Changing a nanobody against a bacterial nucleoside-diphosphate kinase

The target was nucleoside-diphosphate kinase from Nitrobacteraceae.

Target sequence: MISHLDPRLPPIAVKASEIDLLWNVAEHGSCVEPRASAFLKNEIGRAEILLEPRVLRGLVMMNCRVSFRDVGSSEEMTVELVFPEAANEAAGRISVLSPLGASLLGMSVGQAIQFADERGVRRTIVVTAAIPLSRS

Starting nanobody, numbered sequentially along the chain: QVKLQESGGGLVQPGESLTLSCAVSVRLSSIDLMGWYRQAPGKQREMVASINTADWTVYLDSVKGRFTVSRDNTKNTVKLQMNSLKPEDTAIYYCNAISTEGGGLYDYWGQGTQVTVSS

The predicted pose of the binder on its target:
Amino acid sequence: MISHLDPRLPPIAVKASEIDLLWNVAEHGSCVEPRASAFLKNEIGRAEILLEPRVLRGLVMMNCRVSFRDVGSSEEMTVELVFPEAANEAAGRISVLSPLGASLLGMSVGQAIQFADERGVRRTIVVTAAIPLSRS
Amino acid sequence: QVKLQESGGGLVQPGESLTLSCAVSVRLSSIDLMGWYRQAPGKQREMVASINTADWTVYLDSVKGRFTVSRDNTKNTVKLQMNSLKPEDTAIYYCNAISTEGGGLYDYWGQGTQVTVSS
Repeated sequence: MISHLDPRLPPIAVKASEIDLLWNVAEHGSCVEPRASAFLKNEIGRAEILLEPRVLRGLVMMNCRVSFRDVGSSEEMTVELVFPEAANEAAGRISVLSPLGASLLGMSVGQAIQFADERGVRRTIVVTAAIPLSRS
Repeated sequence: QVKLQESGGGLVQPGESLTLSCAVSVRLSSIDLMGWYRQAPGKQREMVASINTADWTVYLDSVKGRFTVSRDNTKNTVKLQMNSLKPEDTAIYYCNAISTEGGGLYDYWGQGTQVTVSS
């Protein structure tokens, strides 16, 4: 059964300092990860751009530890959101150039998004925490 | 410590309504995410609804249009209005609060309240 849920996309925000890097990642990945590249470009294009630092607790940025829950199963997972060259699945570091990574970018705690995973299965996740890490 | 106390559960007939309430021992402004979860016998606990500090809400697909979550900052309560109840809604319902003060993740749960819809 196809459920036609309220499609309100959450407002997202991206730091101005990350925009060019994120766009370049999407462009360079368009042949290898075409779905994730297109999705990431869409997310960047609709985001509020944060020009100055402010209190950023609960905002998903690059190099951030992100916790989220699947709405249907309530399973909680924690990942670190990174650029593709730092990705390491065994260490819990996911690429922003992936269906999950692009979905998490710019979200705030309590926001949800539906996306199709790499197998085409639709999932709904809610962000439960976003904690910046000092990696660079 | 944050304490959560659920109330409003009970036995009802199909099609009836219930309102669950969760009393929170701190100001809601110190809580990043409030949620309602449920667990039926033999099943995994599932997220039913959540509401954040900006009143953004998320619902489980099977309850959309029937359930409404809300918060009252003055009374420090979070409510779940449950309309058009069905036997498959029978479960223990838990209030959940998440706080990230101090850079950590703090996850608080109530003791639960039983909702039973006759079959």

All the structures and binding outcomes described here were predicted by computer, and none was measured.

The first round put glutamate in place of Trp56, in the nanobody's CDR2 loop, and predicted affinity was far lower. The tryptophan had rested against the target's Pro11 and Gln111, whereas the variant had no reliable binding position. Aromatic rings stack well on proline, a contact that a charged, flexible glutamate probably could not replace. The starting design remained the reference, the best so far and the base for the next change.

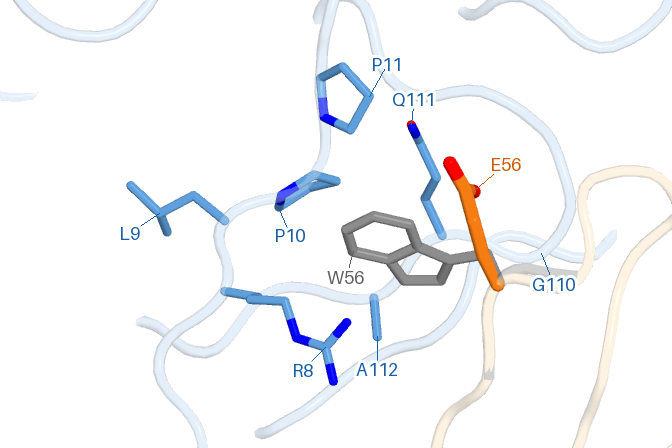
Glutamate (orange) in place of Trp56 (gray), overlaid on the earlier pose, with target residues including Pro10, Pro11 and Gln111 in blue. Each close-up shows one of several predicted models, with close polar atoms joined by dashes; the text counts only contacts that most of the models share.

Round two tried tryptophan in place of Asn96, at the base of CDR3. It was computed to be highly unfavorable. The asparagine had hydrogen-bonded to Arg69 on a target strand, and the variant could not be placed with confidence. The bulky ring may have both removed that bond and crowded the arginine.

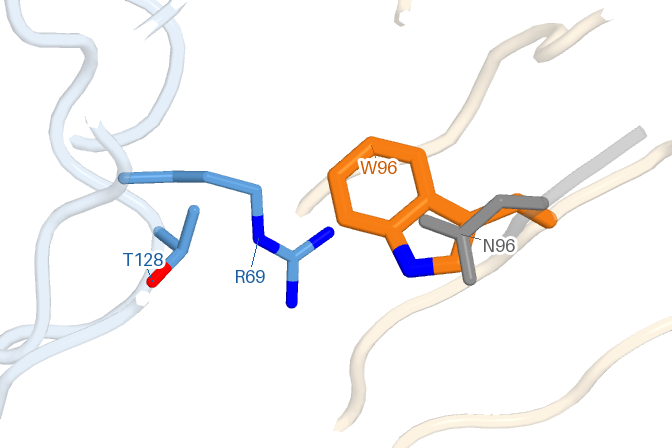
Tryptophan in place of Asn96, with the target's Arg69 and Thr128.

Round three combined glycine in place of Asp55 in CDR2 with asparagine in place of Gly104 in CDR3. The pair ranked higher and became the reference. Position 55 had no steady contact before or after, and position 104 only grazed the target's Ile131 either way. Elsewhere, the nanobody's Val58 lost its packing against target Val126. These contacts did not explain the gain.

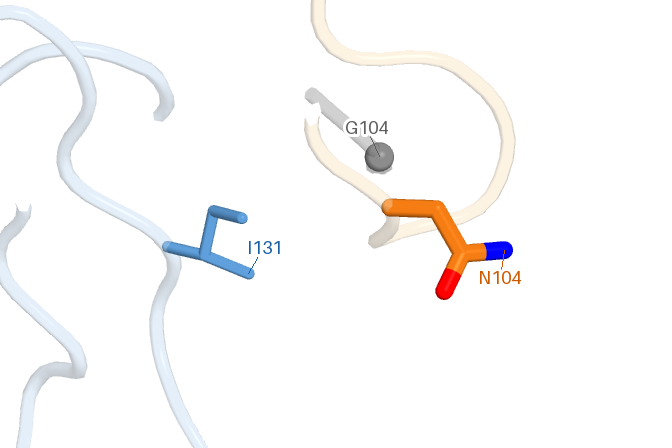
Asparagine in place of Gly104, beside the target's Ile131.

Next came serine in place of Val58 in CDR2 and aspartate in place of Thr100 in CDR3, giving what was expected to be a much weaker binder. Val58 had packed against the target's Ala112, and Thr100 had hydrogen-bonded to Arg57 in a target loop. No convincing complex emerged. Losing the valine's nonpolar surface was one plausible cause, although either change could have been responsible.

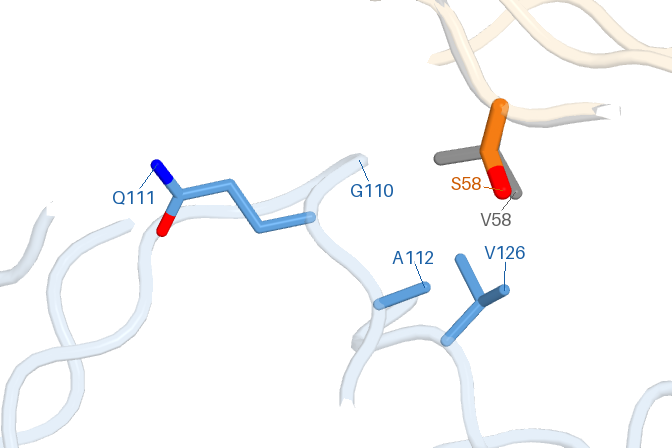
Serine in place of Val58, overlaid on the earlier pose near target Ala112 and Val126.

With alanine in place of Leu33 in CDR1 and isoleucine in place of Asp107 in CDR3, round five ranked far lower. The leucine had covered the target's Val109, Gly110 and Thr128, while the aspartate had formed a salt bridge with its Arg69. The variant's position was uncertain, but alanine has little reach and isoleucine has no charge, so both interactions probably suffered.

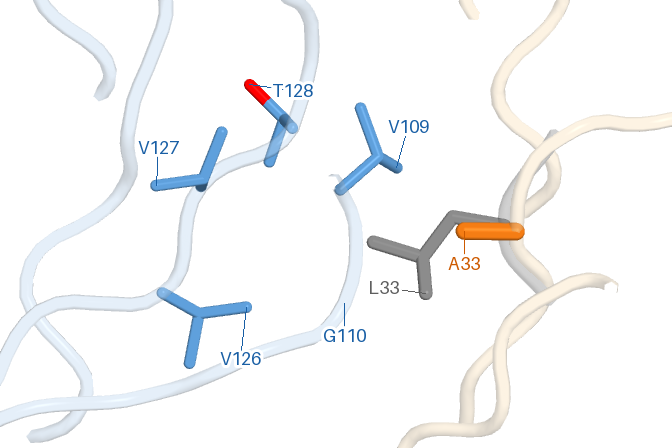
Alanine in place of Leu33, superimposed on the earlier pose with target Val109, Gly110 and Thr128.

In round six, tryptophan in place of Gly103 in CDR3 was expected to hurt badly. The glycine had only brushed the target's Arg65 and Ile131, yet replacing it left no dependable binding arrangement. Glycine can adopt backbone shapes that other residues resist, so the loop may have needed that freedom, or simply lacked room for a large ring.

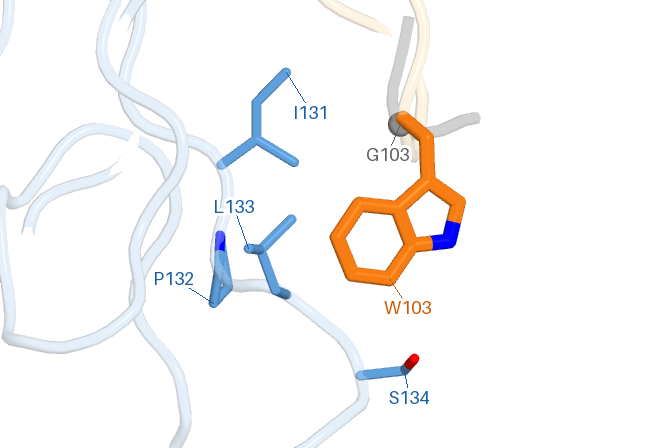
Tryptophan in place of Gly103, with the target's Ile131, Pro132, Leu133 and Ser134.

Round seven made two changes in CDR3, proline in place of Ile98 and aspartate in place of Asn104. Predicted affinity fell steeply. Ile98 had leaned on the target's Thr128, and Asn104 had lightly touched its Ile131. The new contacts could not be established. Proline may have distorted the backbone, but its effect was not separated from that of the added charge.

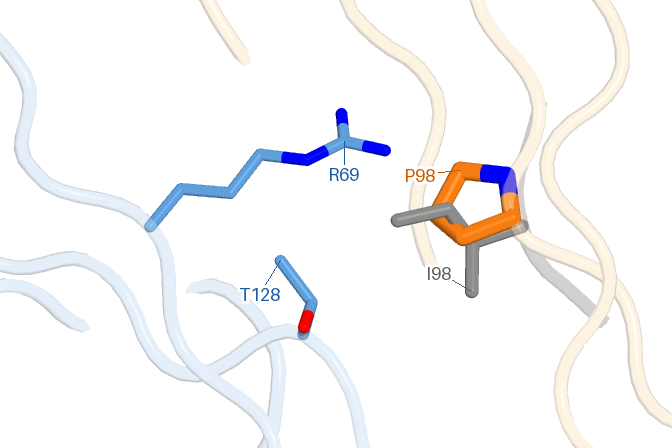
Proline in place of Ile98, overlaid on the earlier pose near target Arg69 and Thr128.

Isoleucine in place of Trp56 and histidine in place of Asn96 followed in round eight, and the design ranked far below the reference. The tryptophan had lain against the target's Pro10, Pro11 and Gln111, and the asparagine had bonded to its Arg69. The variant found no clear position. Alongside the first two rounds, this suggested that a hydrophobic residue at 56 and a polar one at 96 were not enough without suitable shapes.

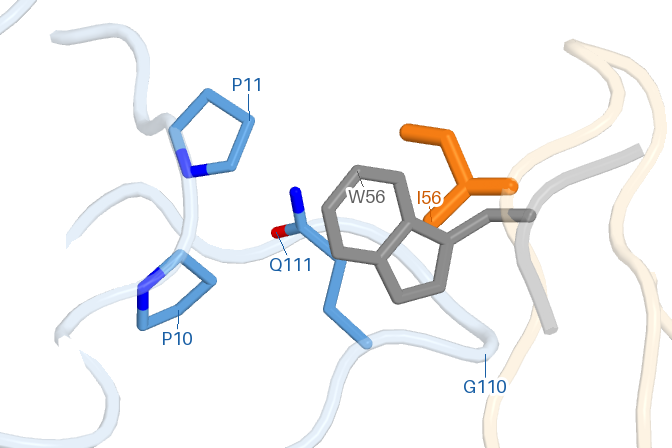
Isoleucine in place of Trp56, with the target's Pro10, Pro11, Gly110 and Gln111.

Round nine paired arginine in place of Val58 with proline in place of Ile98, a combination computed to be very unfavorable. The original side chains had packed against target Ala112 and Thr128, respectively, and no trustworthy complex was modelled without them. A long, charged arginine seemed a poor match for a small nonpolar patch, though the proline alone might have accounted for the drop.

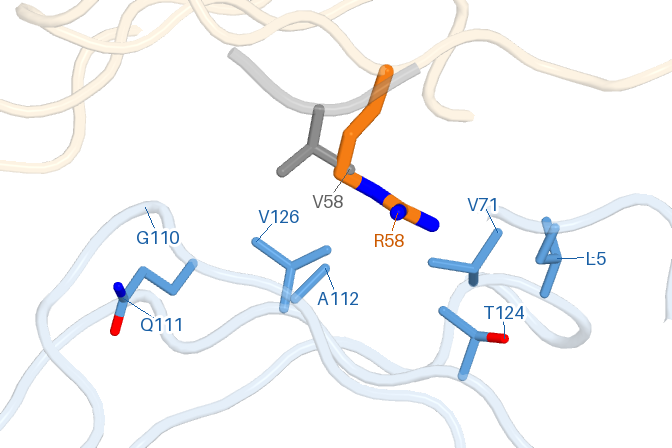
Arginine in place of Val58, among target residues including Val71, Ala112 and Val126.

Aspartate in place of Asn96 was the only change in round ten, and predicted affinity was much lower. Trading a hydrogen bond to the target's Arg69 for a possible salt bridge might sound attractive, but the variant had no well-defined binding mode. The nanobody's Asp107 already paired with that arginine, so another acid may have been hard to accommodate. With tryptophan and histidine also appearing in low-ranking designs, the position seemed to prefer a small, neutral amide.

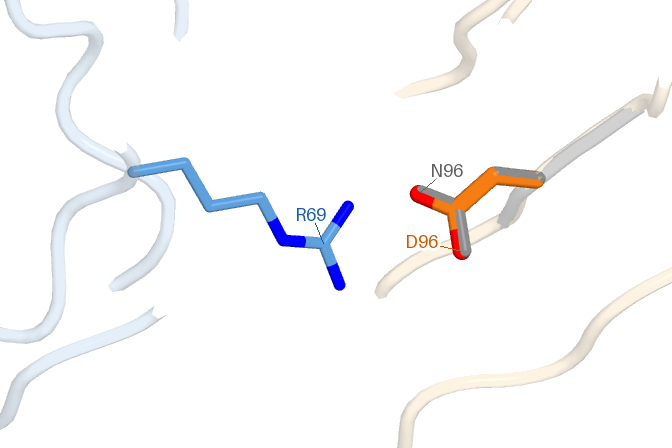
Aspartate in place of Asn96, superimposed on the earlier pose beside target Arg69.

Round eleven put isoleucine in place of Leu33. This was expected to be a far weaker binder. Leucine had fitted against the target's Val109, Gly110 and Thr128, while the isoleucine variant could not be positioned reliably. The two side chains contain the same atoms, but isoleucine branches closer to the backbone, suggesting that this spot depended on shape as well as hydrophobicity.

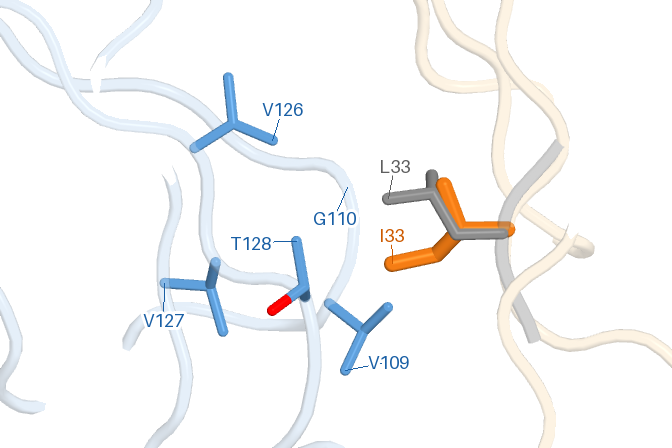
Isoleucine in place of Leu33, overlaid on the earlier pose with target Val109, Gly110 and Thr128.

In round twelve, valine in place of Ile98 and glutamate in place of Thr100 were together expected to hurt severely. The reference had used these positions to pack against target Thr128 and hydrogen-bond to target Arg57, and the variant's contacts were unresolved. Valine may have been too short, or glutamate too long. As in round four, offering Arg57 an acid did not rescue the pair.

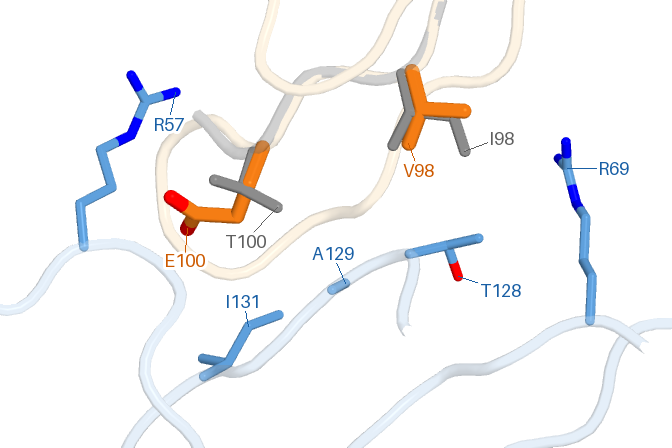
Glutamate in place of Thr100 and valine in place of Ile98, with target residues including Arg57, Thr128 and Ala129.

Round thirteen introduced asparagine in place of Asp32 in CDR1 and histidine in place of Gly103, and ranked much lower. Asp32 had formed a salt bridge with the target's Arg57, and Gly103 had skimmed its Arg65 and Ile131. No credible arrangement was found for the variant. The lost charge could have mattered, as could putting a ring at 103 again.

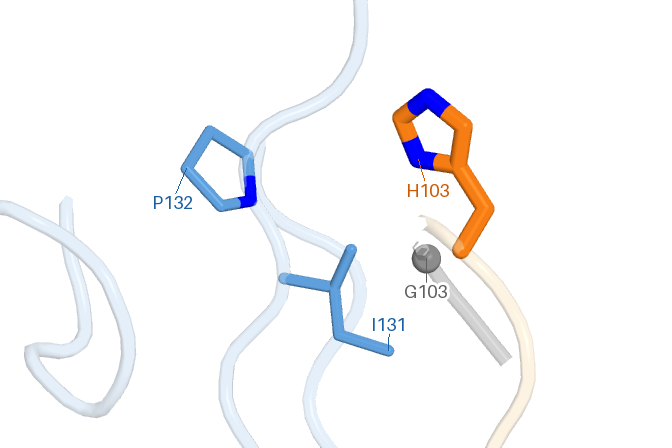
Histidine in place of Gly103, superimposed on the earlier pose near target Ile131 and Pro132.

Round fourteen tried threonine in place of Ser99 in CDR3. Predicted affinity was higher, and this design became the reference. Neither residue held a steady contact with the target. Elsewhere, the nanobody's Met47 gained a backbone hydrogen bond to target Ser74, Val58 regained its packing on target Val126, and Lys64 came near the target's similarly charged Arg8. The benefit was presumably indirect, perhaps because the branched threonine steadied the loop.

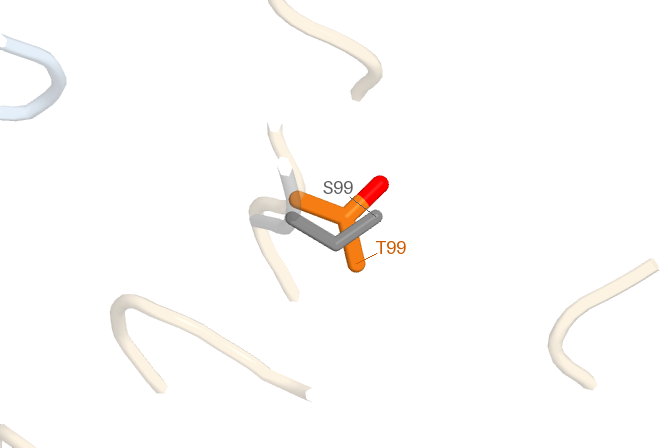
Threonine in place of Ser99, with no target residue close enough to show.

Glycine in place of Glu101 and lysine in place of Leu105, both in CDR3, came in round fifteen. They were computed to be favorable, and both joined the reference. Position 101 made no lasting contact in either form. Leu105 had packed against the target's Thr128 and Ala129, whereas lysine lay along its Ser67 and Ala129 and formed a salt bridge with its Glu76, despite approaching the positive Arg69. The nanobody's Lys64 also no longer sat near target Arg8. The new bridge was a plausible source of the gain, though the glycine may have contributed.

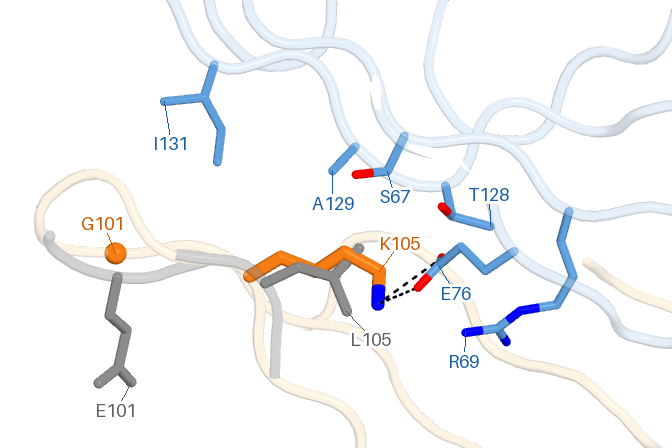
Lysine in place of Leu105 and glycine in place of Glu101, with target residues including Ser67, Arg69, Glu76 and Ala129.

Round sixteen put alanine in place of Lys105 and valine in place of neighboring Tyr106. The pair was expected to hurt and was not kept. Alanine only grazed the target's Ala129 and Ile131, giving up the bridge to Glu76 and the packing on Ser67. Position 106 had no steady contact either way, and new packing between the nanobody's Thr100 and target Ala129 did not compensate. This supported a role for the lysine without isolating it.

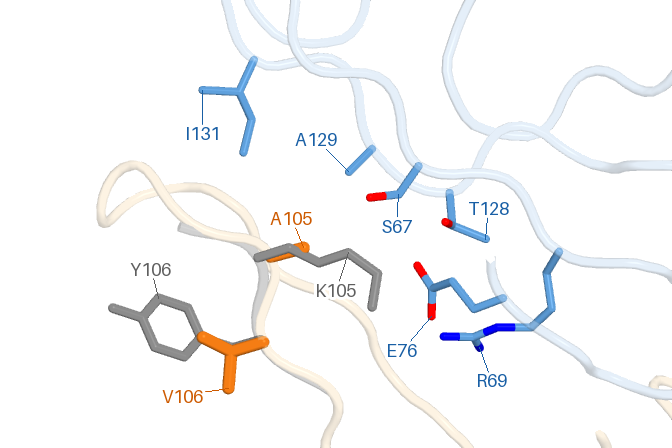
Alanine in place of Lys105 and valine in place of Tyr106, with target residues including Ser67, Glu76, Ala129 and Ile131.

Round seventeen changed CDR2, with glycine in place of Ser50 and methionine in place of Asn52. Predicted affinity dropped sharply. Ser50 had scarcely reached the target's Val126, but Asn52 had hydrogen-bonded to the backbone of its Val109 and packed against its Gly110. The variant's placement was unclear. Methionine's side chain cannot donate that bond, a likely cost, although the glycine could also have loosened CDR2.

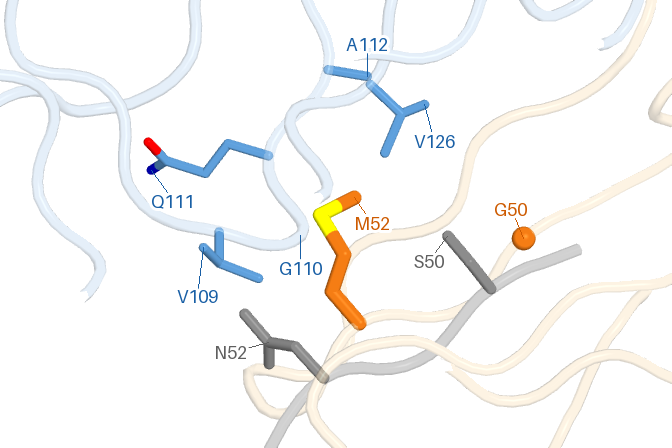
Methionine in place of Asn52 and glycine in place of Ser50, with target residues including Val109, Gly110 and Val126.

In round eighteen, aspartate in place of Ser50 ranked far below the reference. Where serine had lightly touched the target's Val126, aspartate formed a salt bridge with its Arg69. Meanwhile, the nanobody's framework lost the packing of Tyr37 on target Ser74 and of Met47 on target Val126. The new charge pair apparently came at the expense of the surrounding fit.

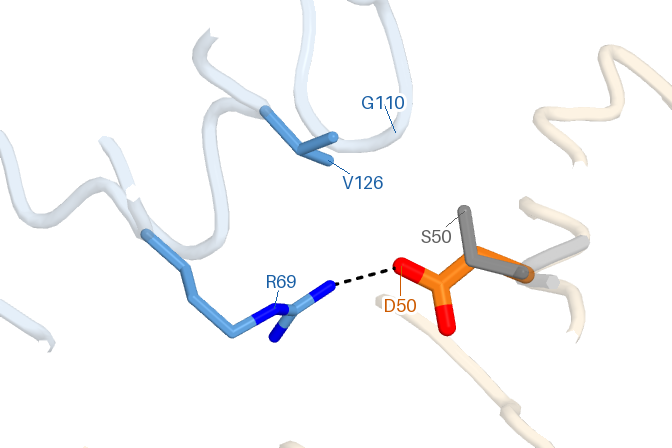
Aspartate in place of Ser50, with the target's Arg69, Gly110 and Val126.

The best design overall was the one from round fifteen, carrying Gly55, Thr99, Gly101, Asn104 and Lys105. It ranked far higher than the start, and its interface was predicted with confidence.

Its sequence: QVKLQESGGGLVQPGESLTLSCAVSVRLSSIDLMGWYRQAPGKQREMVASINTAGWTVYLDSVKGRFTVSRDNTKNTVKLQMNSLKPEDTAIYYCNAITTGGGNKYDYWGQGTQVTVSS

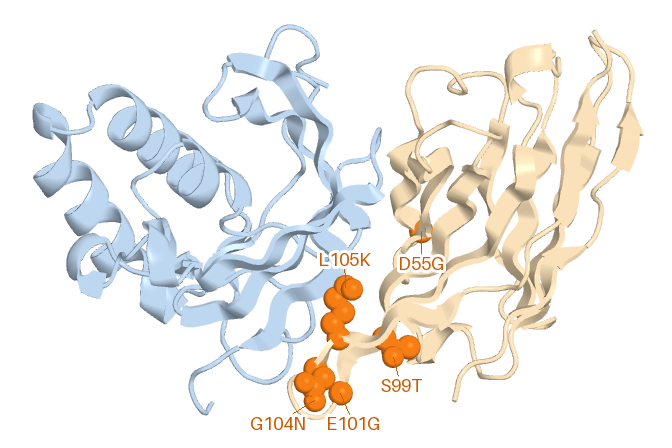
The whole final complex, with the target in pale blue, the nanobody in pale orange and the changed side chains as orange spheres.

Against this target, the predictions favored closely fitting nonpolar side chains on the nanobody: leucine at 33 against target Val109, Gly110 and Thr128, and tryptophan at 56 against target Pro11. Single changes supported both. Val58, Ile98 and the hydrogen-bonding Asn52 also appeared worth keeping, though they were only changed in pairs. The untested framework residues Tyr37, Gln44 through Met47, and Leu60 held the target's stretch from Arg69 to Ser74.

The favored charges were Asp107 facing target Arg69 and Lys105 reaching target Glu76. The predictions also preferred threonine at 99, glycine at 103 and asparagine at 96, although none was among the final design's main contacts. They argued against extra acids near target Arg69, at nanobody position 50 or 96, against bulky rings at 96 or 103, and against reshaping a side chain that already fitted, even by as little as leucine to isoleucine.